# Tuning a minibinder against a DUF86 protein

The target was a bacterial DUF86 domain-containing protein.

Target sequence: MPRDFKEYLVDILQTARSIQNFVSDMTYDDFIADEKTVFAVIQGFEIIGEAAKNIPKDITDIYPEIDWSAMSKMRDLLIHHYFGIQHSIIWETIKKRIPLLIEKLPEILKDYGSE

Starting binder sequence: SDDMLTPDEFRELVAIVEASGLDDRNKKIFKKVLDLGDKDIIRAGFVQAAEEEAGEGDDPDQAALRREVARAILRVLDAQ

Co-folded model of the target and the binder:
Amino acid sequence: MPRDFKEYLVDILQTARSIQNFVSDMTYDDFIADEKTVFAVIQGFEIIGEAAKNIPKDITDIYPEIDWSAMSKMRDLLIHHYFGIQHSIIWETIKKRIPLLIEKLPEILKDYGSE
Amino acid sequence: SDDMLTPDEFRELVAIVEASGLDDRNKKIFKKVLDLGDKDIIRAGFVQAAEEEAGEGDDPDQAALRREVARAILRVLDAQ
Repeated sequence: MPRDFKEYLVDILQTARSIQNFVSDMTYDDFIADEKTVFAVIQGFEIIGEAAKNIPKDITDIYPEIDWSAMSKMRDLLIHHYFGIQHSIIWETIKKRIPLLIEKLPEILKDYGSE
Repeated sequence: SDDMLTPDEFRELVAIVEASGLDDRNKKIFKKVLDLGDKDIIRAGFVQAAEEEAGEGDDPDQAALRREVARAILRVLDAQ
């Protein structure tokens, strides 16, 4: 039996919260200079992108405010290690996408119960 | 919404990449960035690319082309 899709939503949410916490007091210059944090954030986006592939279409179709395909596209970009351009993309994604996941995923989980 | 590339905008930007002198590796990378869809995220990537110096072992001609193509992409994005 495949894992319950809610477990994948929890994985995305927990990882998004970790990313936000890792960078909460950083500027962009702080971020790119902190190799451990950059590595951890990249791993976080890889986890998010992989988990997003397991969310059923009938869930993703009814919550279009989350760009579910962008999560897997981000993972695919990051595994090629295109440094430089990669840092700017990651940082903008943290600022623009991570807060939305933290706000919206709990609402989806509530709609489908904690079970 | 206004945050996302339309299909026409995507095709226009991809055409810029394909017509360029970039090698296949750089064309693939630039297209993957465009495929992210979000104009703000894409812009952040190409702003960096427009200023990126040649890295160690990098072909200086390809590095210059990346900057040139990134600036062309930014002109289209900023014209919206």

All structures were computed, and each mutation's effect was inferred from how a model rated the predicted interface, not from any measurement.

## Round 1: A44→L and G45→E

With A44→L and G45→E, predicted binding came out far weaker than for the starting design. In the binder's third helix, A44 had rested against target S88 and E92, while G45 grazed target I85, S88 and I89. The variant could not be placed with confidence. Larger side chains may have crowded this close approach, though neither mutation could be blamed alone. Both were dropped.

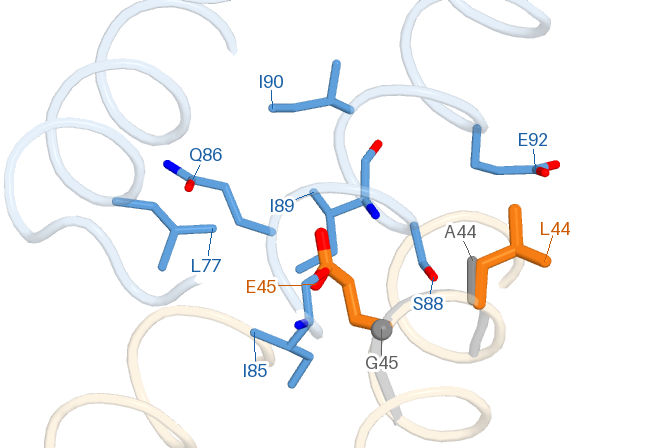
A44→L and G45→E laid onto the earlier pose near target I85, S88, I89 and E92, with old side chains gray, new ones orange and target residues blue. In every panel, a dashed line is a polar contact in that particular model; the text goes by what most predictions agree on, which may be fewer bonds.

## Round 2: K32→M

Once K32→M was introduced, the modelled interaction strengthened. The lysine, in the binder's second helix, had leaned on target H80. Methionine kept that contact and also reached target D76 and L77, so a flexible, uncharged chain probably suited this partly greasy patch better. Elsewhere, binder Q48 gained hydrogen bonds to the backbone of target G84 and S88. This became the best design so far.

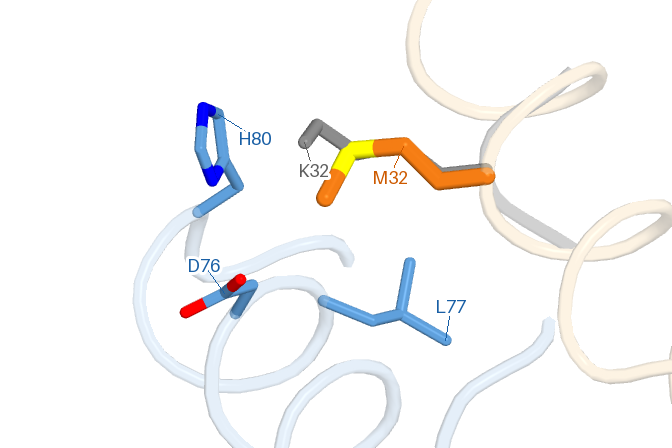
K32→M beside target D76, L77 and H80.

## Round 3: V33→L

For V33→L, the predicted verdict was a loss. In the binder's second helix, valine had nestled against target L77, I85 and I89, whereas leucine only brushed them. Binder L36 also lost target I89, and binder Q48 lost its bonds to the target backbone. Both side chains are hydrophobic, so shape was the likely issue. Valine stayed.

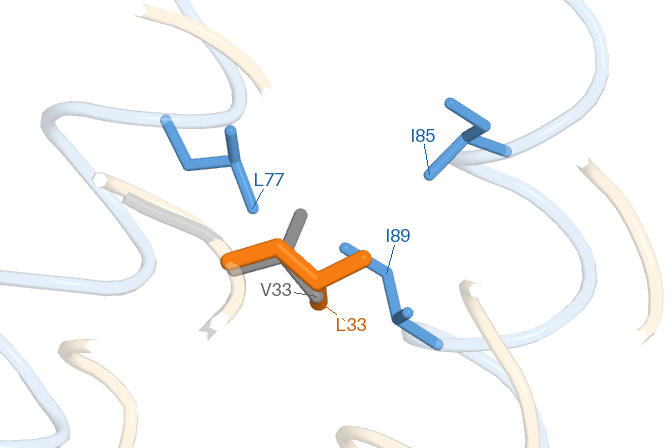
V33→L among target L77, I85 and I89.

## Round 4: N26→Q and I41→F

If N26→Q and I41→F were made, the model indicated, binding would probably be severely compromised. Binder N26, in the second helix, had hardly reached target Y82, but binder I41, in the third, had pressed against target E92, T93 and R97. No reliable complex emerged. A bulky ring at position 41 was a plausible cause, though the pairing left that unproven, and neither mutation was kept.

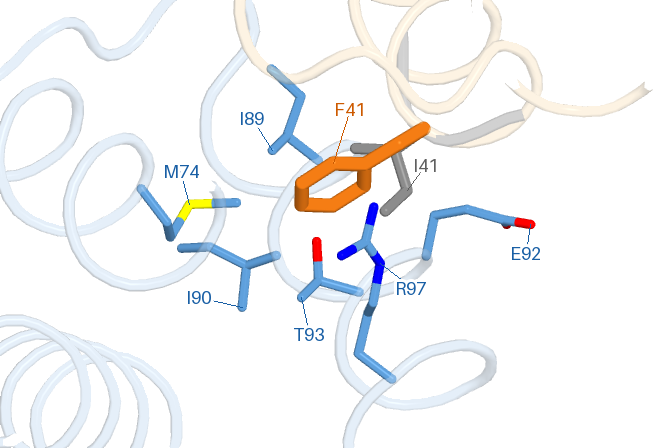
I41→F laid onto the earlier pose, near target I89, E92, T93 and R97.

## Round 5: K28→R and L36→D

Per the model, binding after K28→R and L36→D moved sharply downward. Both sat in the binder's second helix, where K28 had skimmed target H80 and L36 had lain against target K73, M74 and I89. The variant had no trustworthy placement and was discarded. Burying a charge beside methionine and isoleucine is usually costly, which made the aspartate the likelier suspect.

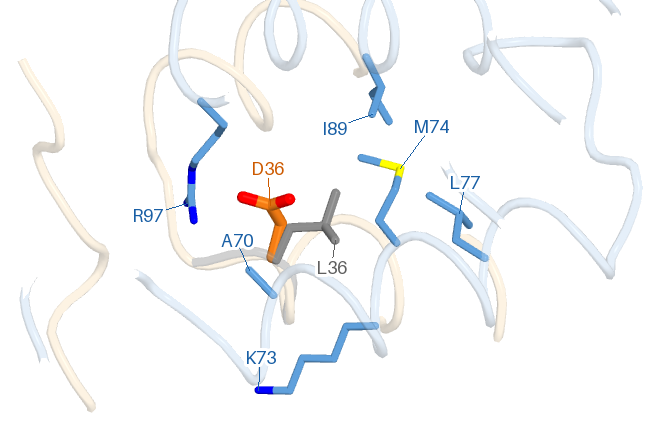
L36→D superimposed on the earlier pose, with target K73, M74, L77 and I89.

## Round 6: D3→Y and A49→R

With D3→Y and A49→R, computed binding came out far weaker than for the best design so far. Binder D3, in a loop, had formed a salt bridge with target K96, and binder A49, in the third helix, had lightly touched target G84 and I85. The model found no convincing arrangement for the variant. The lost negative charge, the bulk of arginine or both could have been responsible, and the pair was set aside.

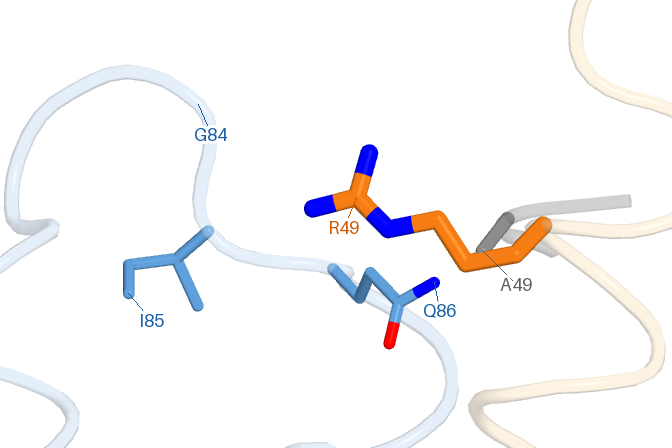
A49→R near target G84, I85 and Q86.

## Round 7: Q48→E and E52→T

Once Q48→E and E52→T were introduced, the predicted interaction grew stronger. Binder Q48, in the third helix, had hydrogen-bonded to the backbone of target G84 and S88. Glutamate bonded to the backbone of target I85, H87 and S88, and kept a bond to the S88 side chain. A target helix begins here, and the exposed backbone NH groups at a helix's start generally welcome a negative charge.

In the binder's following loop, E52 had simply touched target G84. Threonine added a hydrogen bond to that residue's backbone and a contact with target F83. Either mutation could have driven the gain, and both were carried forward.

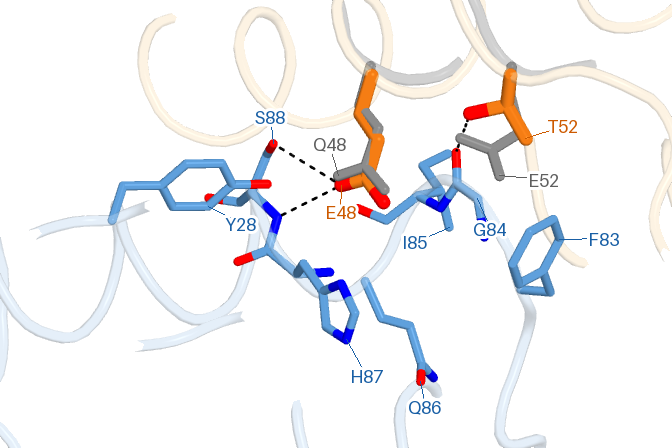
Q48→E and E52→T along target F83, G84, I85, H87 and S88.

## Round 8: N26→D and D35→Y

The computed verdict on N26→D and D35→Y was a heavy loss. In the binder's second helix, N26 had by now gained a hydrogen bond to target Y82, while D35 held target K73 through a salt bridge, packing and a backbone hydrogen bond. The variant's position was too uncertain to read contacts from. Tyrosine could not supply that salt bridge, which offered one explanation. The pair was rejected.

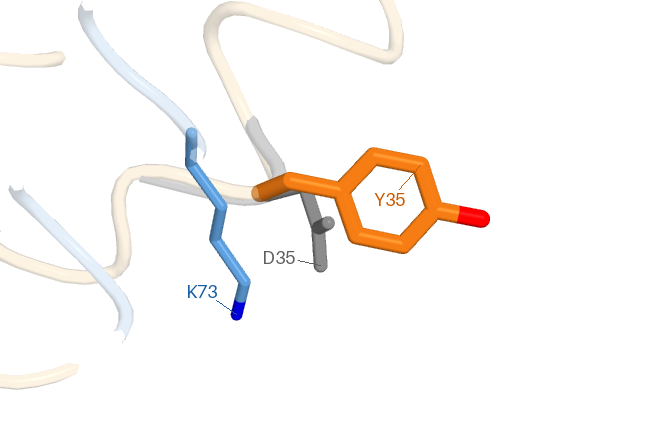
D35→Y laid onto the earlier pose beside target K73.

## Round 9: A49→L

If A49→L were adopted, binding would be expected to suffer badly. Alanine, in the binder's third helix, had sat against target I85 while its backbone hydrogen-bonded to that of target G84. Leucine reached target Y82 and I85 but lost that bond, and binder F30 and V33 both lost their hold on target I85. The larger side chain seemed to wedge the surfaces apart, so alanine remained.

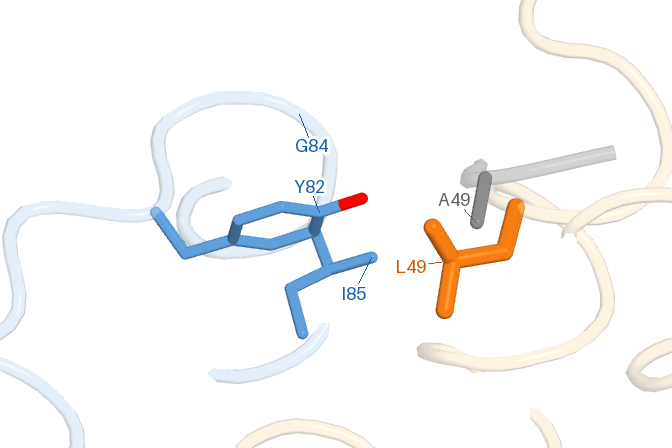
A49→L with target Y82, G84 and I85.

## Round 10: N26→D and F30→Y

According to the model, binding after N26→D and F30→Y moved upward. In the binder's second helix, D26 retained the hydrogen bond to target Y82 and now packed against it too, while Y30 met target I85 as phenylalanine had. These small differences did not clearly explain the gain or assign it to either mutation. Both joined the best design so far, which suggested that D35→Y had been the main trouble in round 8.

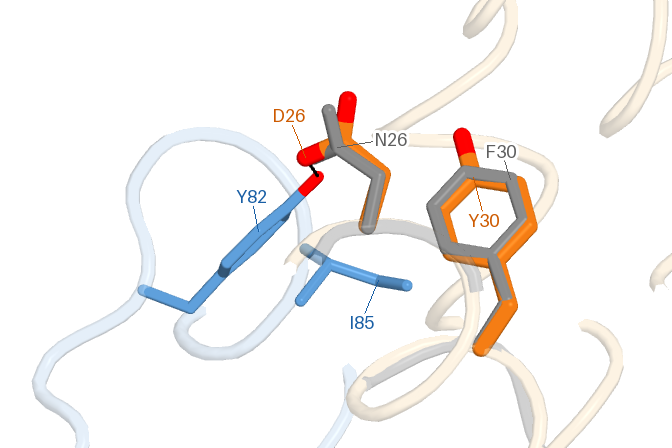
N26→D and F30→Y next to target Y82 and I85.

## Round 11: L36→A

With L36→A, predicted binding came out much weaker. Leucine's contacts with target K73, M74 and I89 disappeared, and alanine made only a backbone hydrogen bond to target R97. Along the same binder helix, I29 and V33 both lost their packing against target L77. Leucine appeared to anchor this whole hydrophobic stretch, consistent with round 5, and it was retained.

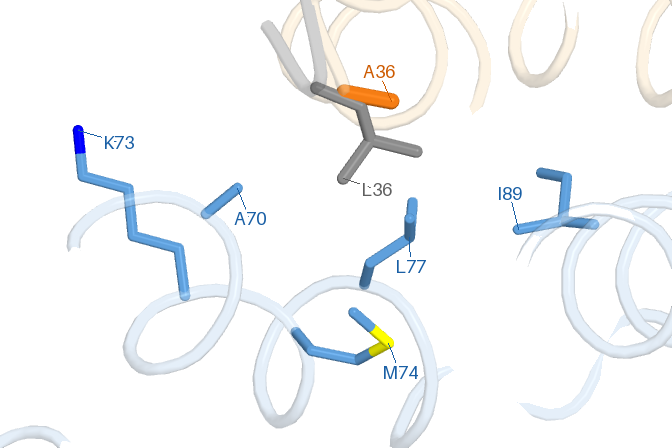
L36→A facing target K73, M74, L77 and I89.

## Round 12: A44→G and E48→A

Once A44→G and E48→A were introduced into the binder's third helix, the modelled interaction weakened greatly. Glycine traded packing against target S88 and E92 for a backbone hydrogen bond to S88. Binder A48 touched target I85 but made none of glutamate's hydrogen bonds. Losing that network was a likely cause, although glycine can also loosen a helix. Neither mutation was kept.

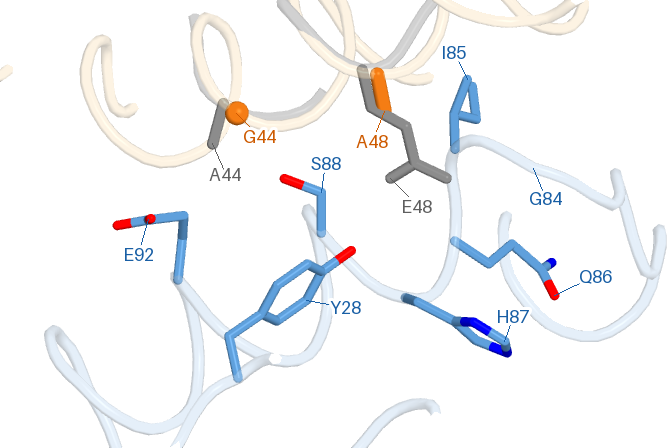
A44→G and E48→A near target I85, H87, S88 and E92.

## Round 13: E48→H

For E48→H, the model's verdict was a large loss. Histidine touched target G84 and bonded to its backbone, giving up glutamate's bonds to target I85, H87 and S88. Binder A49 also lost its backbone bond to target G84. A mostly neutral ring was presumably a poor substitute for a carboxylate at the start of the target helix, and glutamate stayed.

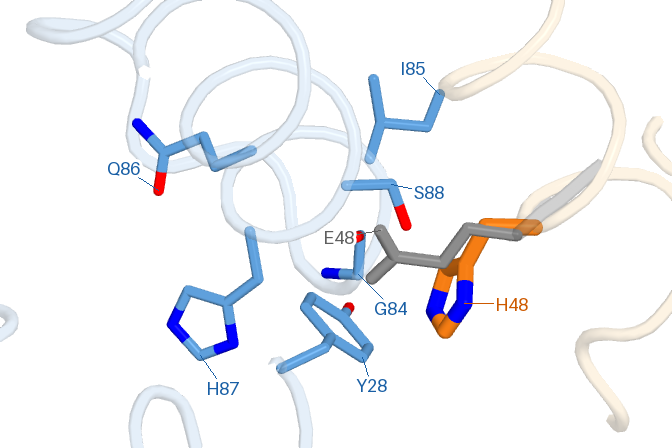
E48→H beside target G84, I85, H87 and S88.

## Round 14: L36→I and D38→E

If L36→I and D38→E were made, the prediction ran, binding would probably be greatly impaired. Binder L36 had fitted against target K73, M74 and I89, and binder D38, in the adjoining loop, had formed salt bridges with target K96 and R97. No dependable pose was found, and the pair was dropped. Since both swaps preserved chemical character, branching or length probably mattered at one or both sites.

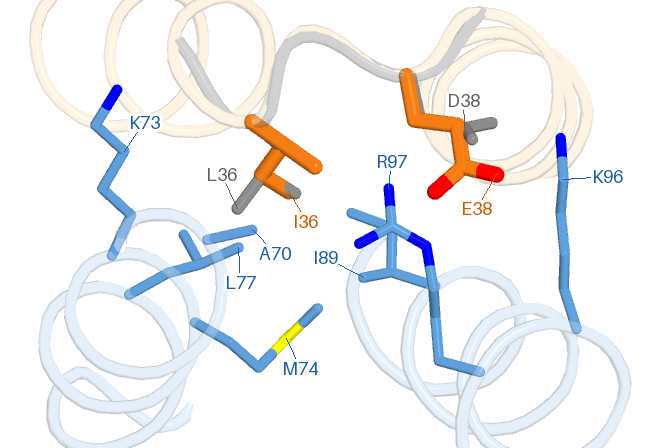
L36→I and D38→E laid onto the earlier pose, with target K73, M74, I89, K96 and R97.

## Round 15: E48→D

Per the model, binding after E48→D moved steeply downward. Aspartate still bonded to the side chain of target S88 and to the backbone from Q86 through I89, so the hydrogen bonds did not readily explain the drop. It did lose glutamate's packing against target G84 and I85 and the bond to the I85 backbone, while binder F46 lost target I85. Glutamate's extra reach may have mattered alongside its charge, and it was kept.

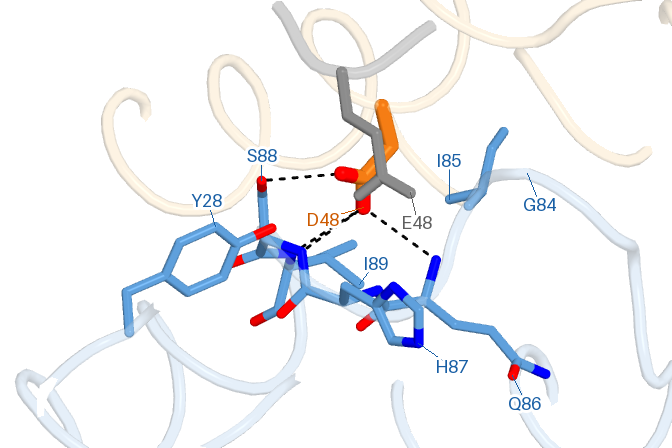
E48→D along target G84, I85, Q86, H87, S88 and I89.

## Round 16: I29→A

With I29→A, predicted binding came out about equal to that of the best design so far. Isoleucine, in the binder's second helix, had contacted target L77, H80 and Y82, whereas alanine reached only Y82. Binder D26 also lost its hydrogen bond and packing with target Y82. Those contacts apparently contributed little, but with nothing gained, isoleucine stayed.

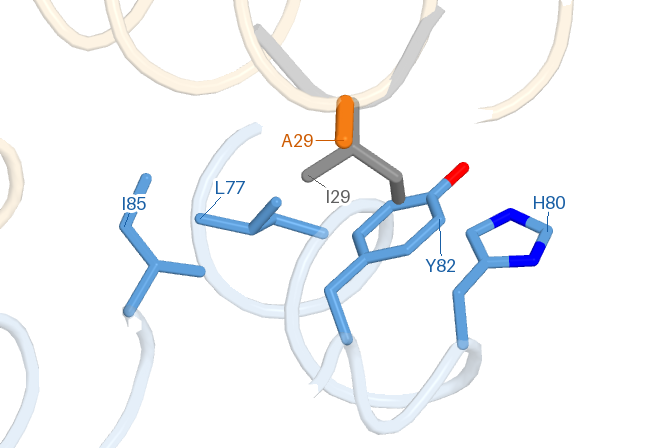
I29→A near target L77, H80 and Y82.

## What this target wants from a binder

The best design overall came from round 10 and carried N26→D, F30→Y, K32→M, Q48→E and E52→T. It was predicted to bind far better than the start, with a confidently modelled interface.

Final binder sequence: SDDMLTPDEFRELVAIVEASGLDDRDKKIYKMVLDLGDKDIIRAGFVEAAETEAGEGDDPDQAALRREVARAILRVLDAQ

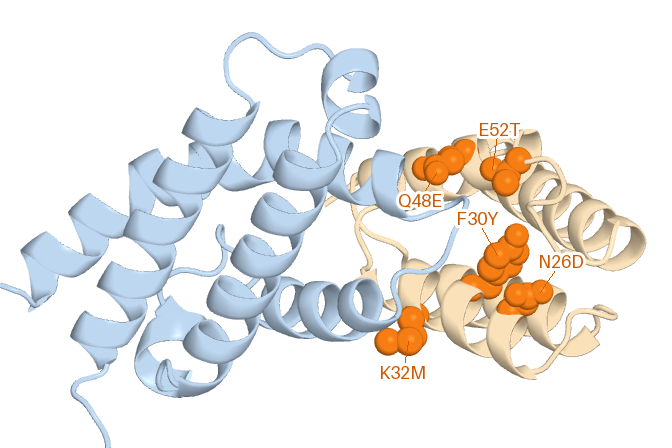
The final complex, with the target pale blue, the binder pale orange and side chains that differ from the start shown as orange spheres.

The predictions favored well-fitted hydrophobic side chains against target M74, L77, I85 and I89: methionine at binder position 32, valine at 33 and especially leucine at 36. Binder position 29 was more forgiving and tolerated alanine.

Against target G84 through S88, they favored glutamate at binder position 48, which combined backbone hydrogen bonds with packing, and a small alanine at 49. Binder T52, D26 and Y30 arrived in successful pairs, so their individual worth remained unknown. The case for keeping binder I41, small residues at 44 and 45, and the acidic D3, D35 and D38 opposite target K73, K96 and R97 likewise rested on paired mutations.

The clearest things to avoid, by these predictions, were shrinking binder L36, enlarging V33 or A49 to leucine, and replacing E48, even with its close relative aspartate.